Biochemist: The target is the peptide chain release factor N(5)-glutamine methyltransferase of Buchnera aphidicola: MLNRRILCEPIAYLIKKKEFWSLPLTVSPFTFIPRPETEILIEIIQSMFNNNSKFQILDLGTGSGAVALSLASILPNSYIIGVDNSHEAIKIAKINAEKLLIKNVFFKFSNWFSSLKNISFNIIVSNPPYIDVEDFQNLESDIFFEPYSALVSSEKGYFDIKNIIQNSQKHLLNEGWLLIEHGSTQKKFINEFMKFNNFKNVHSYKDYQGFYRVTIGQKK

The starting binder is a nanobody, numbered sequentially along the chain: QVQLVESGGGLVQAGGSLRLSCAASGFGYRKIVWRWYRQAPGKEREWVAAIRALGSNTYYADSVKGRFTISRDNAKNTVYLQMNSLKPEDTAVYYCNVEGFKDPGDEDEYWGQGTQVTVSA

Folding the sequences together gives this model.
């Protein structure tokens, strides 16, 4: 364990645990390590809606299940579907649901929307890859132990975000919400791109450090 | 109309303590996060600490971890910053910040006017 830390392996992987939204989560090198700034997604939803709400919610790119499980815990009358294109991530997410005794959640394999044909949601949330390939090489060494596909997106970090915004329209119920985490410099593009794709009430929120981190938009 | 009023600033010797308060009035519903920032003379404003409006999780800049504690009292609509083991480099104007859920008629983010903290060597 000390030798792995000397090699800069993240502490969360050494102890196989990370806390997110006060939930003790199992993590592994097959999953992205949940970040504190991602908790802003949960704060926004908790502020927007009554805890008695009966929603169908999608978590795109669920990883260890951090966002999906947190939403399931604050919205006990809602049903959350978490999807990921990593079978190993889905296994970890299911272990976390069982360990936490959270029953209003379902995890399945999907490459974005590929297994969700003809399914619509009240809310879609995502913490997608958004790091520019050219910026990746300048990051701290412990980030290299995490899955590359969970961090980096092509088109200067915009490819996955654009795909999600474009395809979410047909998977949202009327008046449904899309919430996306992004990098601090991506706010303007994402704001404009959501409006171009017929989202209304588009707004961007800052993380705990005051950097823009989440943009939300409402279907018609 | 929303107002944030900071208090508790002043002059203190290095190693001393101060407790800042920020009282909010005129808020609608749906606060998300409270933050403290500071701005030293000739420097850019920097983030210090944050606390969730509805949760218990707290967040700190590396420069203040272990010395500063953010807390809140929702009944009084007030956030606090307990500053211990103060150093001359903590000298700054301290600002309260709150971000809320955007709603028709609501603004997104609110700032106080600031309170001066001066730490003498």
């Amino acid at each position: 364990m000390l030798n792995r830390r000397i090699l800069c392996e993240p502490i969360a992987y050494l102890i196989k645990k990370k806390e997110f939204w006060s939930l003790p989560l199992t993590v592994s090198p097959f999953t992205f390590i949940p970040r504190p700034e991602t908790e802003i997604l949960i704060e926004i939803i908790q502020s927007m809606f009554n805890n008695n709400s009966k929603f169908q919610i999608l978590d795109l790119g669920t990883g260890s299940g951090a966002v999906a499980l947190s939403l399931a815990s604050i919205l006990p009358n809602s049903y959350i579907i978490g999807v990921d294109n990593s079978h190993e991530a889905i296994k970890i997410a299911k272990i976390n649901a069982e360990k936490l005794l959270i029953k209003n959640v379902f995890f399945k394999f999907s490459n974005w929307f590929s297994s969700l044909k003809n399914i619509s949601f009240n809310i879609i949330v995502s913490n997608p890859p958004y790091i520019d390939v050219e910026d990746f090489q300048n990051l701290e060494s412990d980030i290299f132990f995490e899955p590359y596909s969970a961090l980096v997106s092509s088109e200067k970090g915009y490819f996955d975000i654009k795909n999600i915004i474009q395809n979410s329209q047909k998977h949202l119920l009327n008046e449904g919400w899309l919430l996306i985490e992004h990098g601090s410099t991506q706010k303007k593009f994402i704001n404009e791109f959501m409006k171009f794709n017929n989202f209304k009430n588009v707004h961007s929120y800052k993380d705990y450090q005051g950097f823009y981190r989440v943009t939300i938009g409402q279907k018609k | 109309q929303v107002q944030l009023v900071e208090s508790g600033g002043g002059l203190v010797q290095a190693g001393g303590s101060l407790r800042l308060s920020c009282a909010a009035s005129g808020f609608g519903y749906r606060k998300i996060v409270w933050r403290w920032y500071r701005q030293a003379p000739g420097k850019e404003r920097e983030w210090v600490a944050a606390i969730r409006a509805l949760g218990s999780n707290t967040y700190y800049a590396d420069s203040v971890k272990g010395r500063f504690t953010i807390s809140r009292d929702n009944a009084k609509n007030t956030v606090y910053l307990q500053m211990n083991s103060l150093k001359p480099e903590d000298t700054a104007v301290y600002y309260c910040n709150v971000e809320g859920f955007k709603d028709p008629g609501d603004e997104d983010e609110y700032w106080g006017q600031g309170t001066q903290v001066t730490v003498s060597a």

Structural biologist: All structures and binding effects here are computed rather than measured.

Biochemist: True or false: Arg52Leu + Glu99Ile + Phe101Met + Lys102Trp weakens the nanobody's binding.

Structural biologist: True, it is predicted to be far weaker, with no reliable binding geometry. In the starting binder, CDR2's Arg52 forms salt bridges with the target's helical Glu39 and Glu43 and hydrogen-bonds to its Tyr208. Leucine can do neither. In CDR3, Glu99 bonds to the target's Lys206 backbone, Phe101 rests against its Met48 and Tyr205, and Lys102 has no stable partner. With these changed together, I can't blame any one. The start remains the running best.

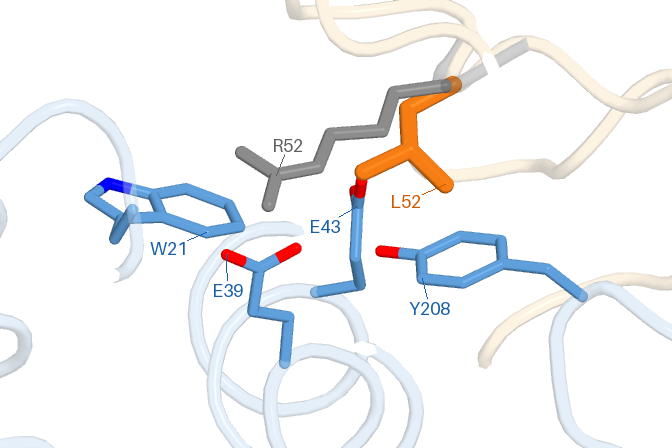
Arg52Leu, overlaid on the earlier design's pose near target Trp21, Glu39, Glu43 and Tyr208, with the old side chain gray, the new one orange and target residues blue. Here and below, any dashes link polar atoms that lie close in one sampled model; some don't hold up in repeat predictions, and the text doesn't count them.

Biochemist: Give me a call on Asn57Arg: keep, cut or indifferent?

Structural biologist: Keep; predicted binding improves. Asn57, in CDR2, only grazes the target's Ser22 and Glu39. The longer, positively charged arginine forms a salt bridge with Glu39, which plausibly outweighs the binder's Glu99 losing its packing against target Lys206. This becomes the running best.

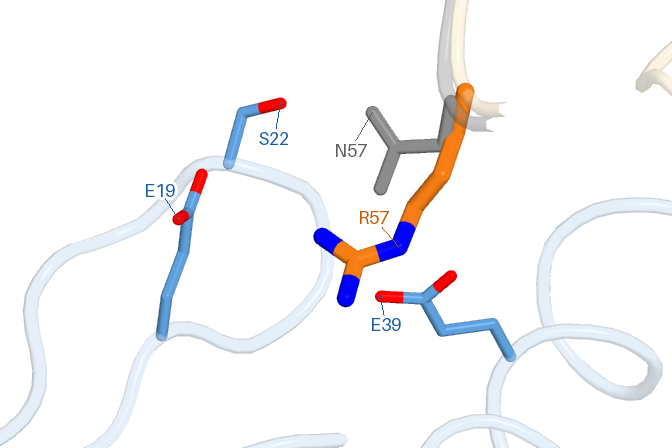
Asn57Arg with target Glu19, Ser22 and Glu39.

Biochemist: I'm deciding whether to order Ile32Thr + Arg35Tyr. Does it bind better or worse than the running best?

Structural biologist: Far worse in the prediction, which finds no convincing complex, so we leave it. Both residues are in CDR1. Ile32 nestles against the target's Ile40, Glu43, Ile44 and Tyr205, a largely hydrophobic patch that may suit polar threonine less. Arg35 donates hydrogen bonds to the target backbone at Lys206 and Asp207, a pattern tyrosine is unlikely to reproduce. Either change could be responsible.

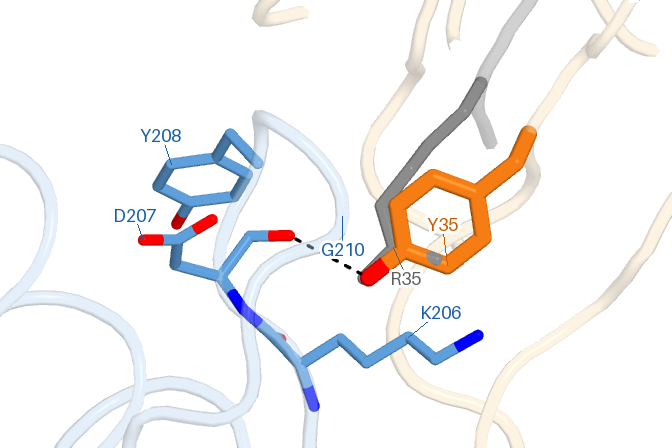
Arg35Tyr with target Lys206, Asp207, Tyr208 and Gly210.

Biochemist: Is Arg35Lys + Tyr59Arg harmful or helpful to the complex?

Structural biologist: Very harmful, as modelled; the binder has no dependable placement, and the pair is dropped. Lysine keeps Arg35's charge but lacks the flat guanidinium group that can bridge neighboring backbone carbonyls. In CDR2, Tyr59 hydrogen-bonds to target Glu39 and lies against target Tyr208, and arginine removes its aromatic ring. Preserving the charge at 35 isn't enough here, though the damage could come from 59.

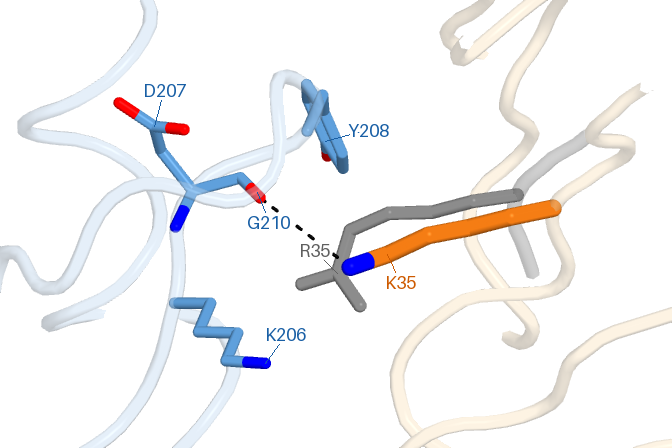
Arg35Lys with target Lys206, Asp207, Tyr208 and Gly210.

Biochemist: Would Glu107Asp bind better or worse than the running best?

Structural biologist: Neither; it is predicted to be about the same. Glu107, in CDR3, just brushes the target's His203, and the shorter aspartate has no lasting contact. There seems to be little to lose, and the running best stands.

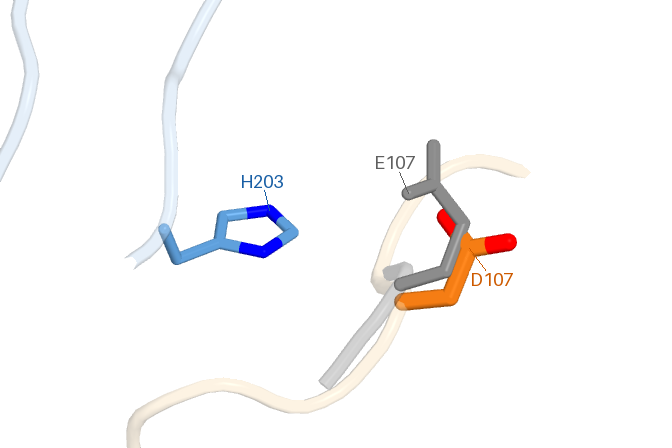
Glu107Asp with target His203.

Biochemist: True or false: Arg52Trp makes it a weaker binder.

Structural biologist: False; computed binding barely shifts. The salt bridge to target Glu43 and the contact with target Tyr208 go, and the binder's Val33 also leaves Tyr208. But the broad indole ring covers the target's Trp21, Glu39, Ile40 and Glu43. The backbone at binder Ala53 and Leu54 now hydrogen-bonds to Glu43, and Leu54 meets target Ser47. These gains apparently offset the losses, so position 52 need not be charged. With no net benefit, arginine stays.

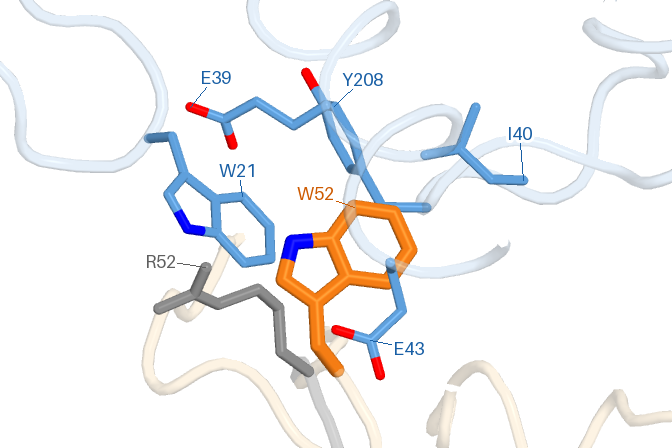
Arg52Trp with target Trp21, Glu39, Ile40, Glu43 and Tyr208.

Biochemist: Your call on Asp108Lys + Glu109Pro: keep, cut or indifferent?

Structural biologist: Cut; predicted binding falls sharply, and no trustworthy complex emerges. In CDR3, Asp108 only skims the target's His203 and Tyr205, but Glu109 forms a salt bridge with its Lys206. Proline removes that pairing and constrains the backbone, while the new lysine brings a positive charge near Lys206. Any of these effects might contribute.

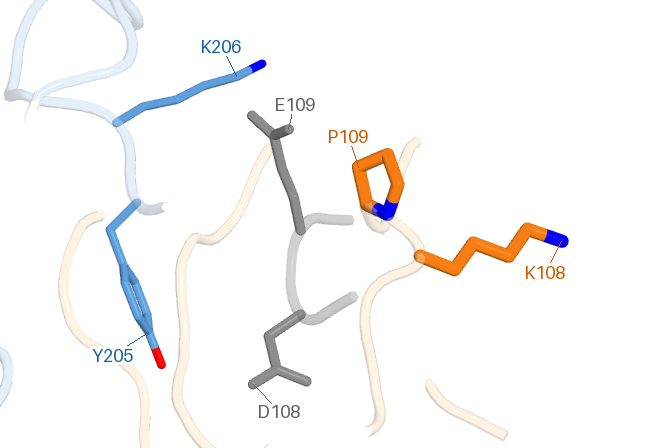
Asp108Lys + Glu109Pro with target Tyr205 and Lys206.

Biochemist: Should I order Phe101Arg + Glu107Leu? Is it better or worse than the running best?

Structural biologist: Much worse by prediction, with no credible docking, so pass. The binder's Phe101 sits against target Met48 and Tyr205, between helix and strand, where a charged arginine could be costly to bury. Glu107 hardly reaches target His203, so I suspect the change at 101, but this trial doesn't separate them.

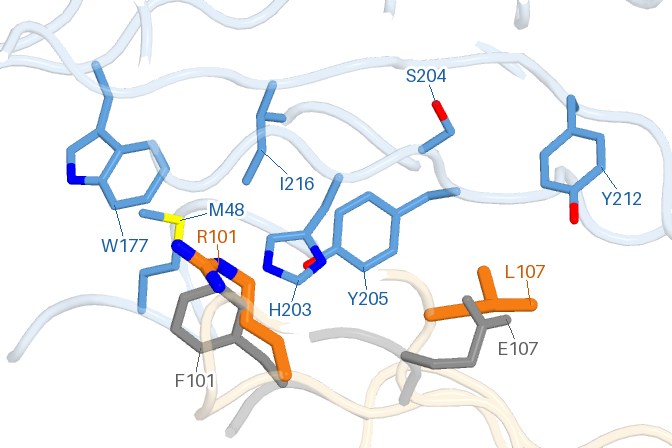
Phe101Arg + Glu107Leu with target Met48, Trp177, His203 and Tyr205 among the surrounding residues.

Biochemist: Is Arg30Ser + Val33Ala harmful or helpful?

Structural biologist: Severely harmful in the model, which can't settle on a bound arrangement, so neither is kept. CDR1's Arg30 reaches the end of the target helix, lying along Ser47 and hydrogen-bonding to Asn50 and the backbone of Gln46 and Phe49. Val33 touches target Tyr208. Both replacements are shorter and probably fall short of those partners.

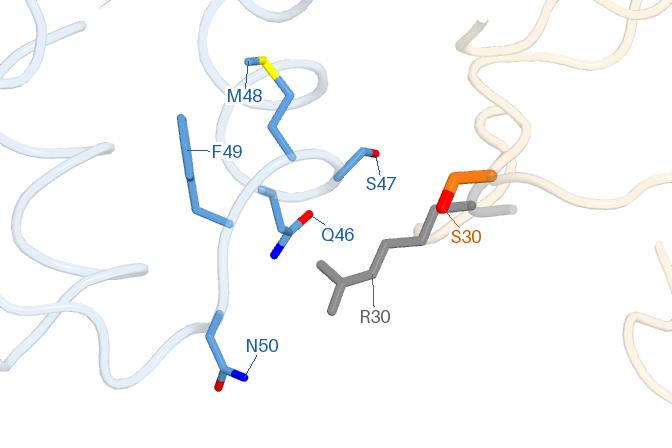
Arg30Ser with target Gln46, Ser47, Met48, Phe49 and Asn50.

Biochemist: Would Asp106Ser bind better or worse than the running best?

Structural biologist: Neither; expect about the same. This CDR3 residue hydrogen-bonds to target His203 through its own backbone, and serine keeps that bond, which probably explains why the side chain matters so little. The running best is unchanged.

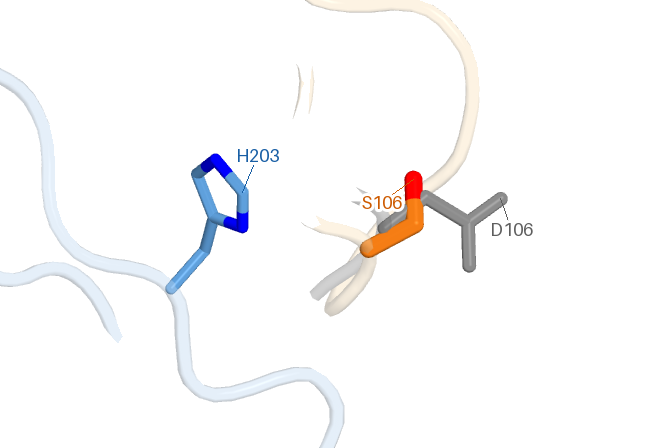
Asp106Ser with target His203.

Biochemist: True or false: Glu99Tyr weakens binding.

Structural biologist: False, it is predicted to bind more strongly. Tyrosine keeps the hydrogen bond to the target's Lys206 backbone and trades contact with Tyr205 for packing against Lys206. Its hydroxyl can donate to a carbonyl, which may suit this strand better than a carboxylate does.

Other binder residues adjust too. Tyr37 gains a bond to the target's Gln209 backbone, Arg35 settles against Tyr208, and Phe101 reaches Glu43. Meanwhile Ile32 leaves Tyr205, Trp47 leaves Tyr208, and Arg35 gives up its bond to Lys206, so the benefit may reflect the whole rearrangement. Tyr99 joins Arg57 in the running best.

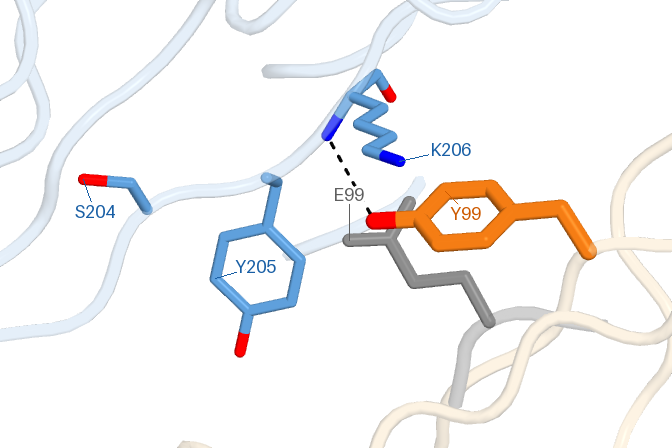
Glu99Tyr with target Ser204, Tyr205 and Lys206.

Biochemist: Keep, cut or indifferent on Arg35Asn + Glu107Thr?

Structural biologist: Cut; modelled binding is far worse, without a well-defined complex. In the running best, Arg35 bonds to the target backbone at Asp207 and Tyr208, and Glu107 now hydrogen-bonds to target His203. Asparagine and threonine are polar but may be too short to substitute. Each replacement of Arg35 so far accompanies a large predicted loss, though always alongside another mutation.

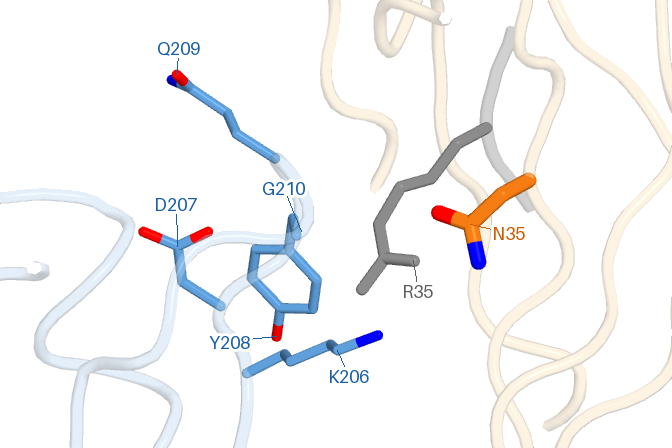
Arg35Asn with target Lys206, Asp207, Tyr208, Gln209 and Gly210.

Biochemist: I'm considering ordering Trp34Glu + Gly105Val + Asp106Ser + Glu107Asp. Better or worse than the running best?

Structural biologist: Better; predicted binding improves, and all four are carried forward. In CDR3, Gly105 is only lightly in touch with target His203, whereas valine presses a hydrophobic side chain against both His203 and Trp177. Asp107 keeps the hydrogen bond to His203 and lies against target Tyr205, and Ser106 grazes both. Position 34, in CDR1, has no steady contact before or after.

Elsewhere, the binder's Arg52 regains its salt bridge with target Glu39, while Pro104 leaves Trp177 and Ile216, and Lys102 loses a backbone bond to Ser47. Val105 is a tempting explanation, since the mutations at 106 and 107 are each neutral in an earlier design, but no trial isolates it.

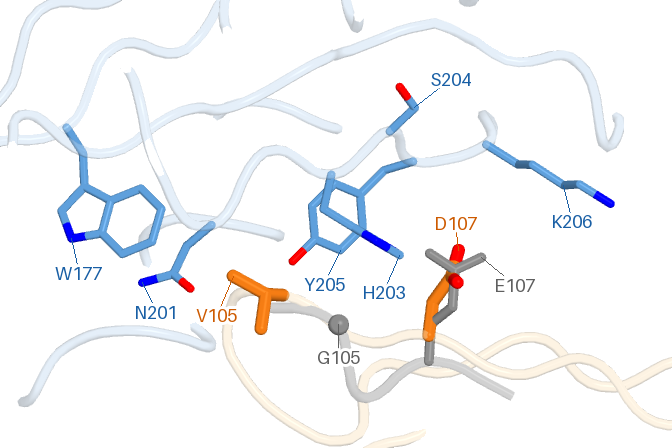
Gly105Val + Glu107Asp with target Trp177, Asn201, His203, Ser204, Tyr205 and Lys206.

Biochemist: Is Ile32Val + Asp103Arg harmful or helpful?

Structural biologist: Helpful, according to the prediction, so both enter the running best. By this stage CDR1's Ile32 touches only target Glu43; the smaller valine keeps that contact and adds Tyr208. In CDR3, Asp103 has no stable partner, and arginine just reaches the target's Ser47 and Met48. These small differences don't clearly explain the gain or show which mutation provides it.

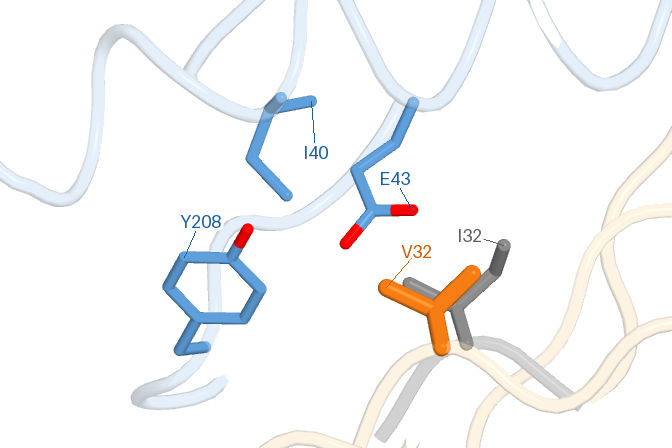
Ile32Val with target Ile40, Glu43 and Tyr208.

Biochemist: Which design is best overall?

Structural biologist: That last one, with a confidently modelled interface and far better predicted binding than the start. It carries Ile32Val + Trp34Glu + Asn57Arg + Glu99Tyr + Asp103Arg + Gly105Val + Asp106Ser + Glu107Asp: QVQLVESGGGLVQAGGSLRLSCAASGFGYRKVVERWYRQAPGKEREWVAAIRALGSRTYYADSVKGRFTISRDNAKNTVYLQMNSLKPEDTAVYYCNVYGFKRPVSDDEYWGQGTQVTVSA

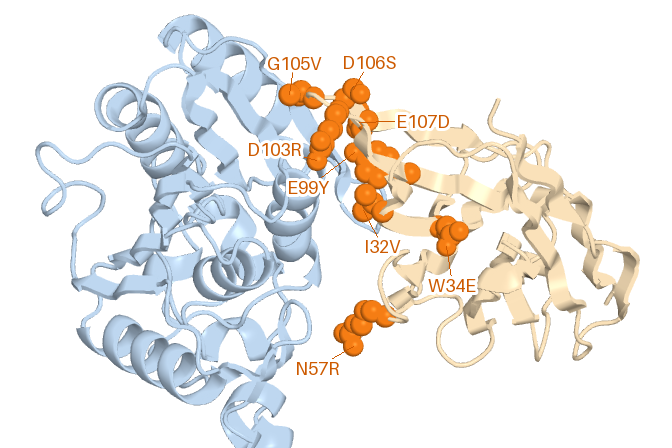
The whole final complex, with the target pale blue, the binder pale orange and side chains that differ from the start as orange spheres.

Biochemist: So what does this target want from a binder?

Structural biologist: The predictions favor positive charge facing the target's acidic helix. In the final model, binder Arg52 pairs with Glu39 and Glu43, and Arg30 with Glu43, though tryptophan does about as well at 52. Arg57 helps when introduced, but its salt bridge is not among the final contacts.

Along the target's strand and the following loop, they favor long hydrogen-bond donors that reach the backbone: binder Tyr99 to Lys206, and Arg35 to Asp207 and Tyr208. Acidic side chains fit at binder 109, opposite Lys206, and at 107, beside His203.

Hydrophobic packing completes the interface. The binder's Val32, Val33 and Tyr59 gather around target Tyr208, Trp47 meets Gln209, Phe101 sits between the helix and Tyr205, and Val105 covers Trp177, His203 and Ile216.

The predictions argue against replacing Arg35, shortening Arg30 and Val33, putting charge at 59 or 101, or removing the acidic pair at 108 and 109. Those warnings all come from combined mutations, so they flag risks without proving any one residue essential.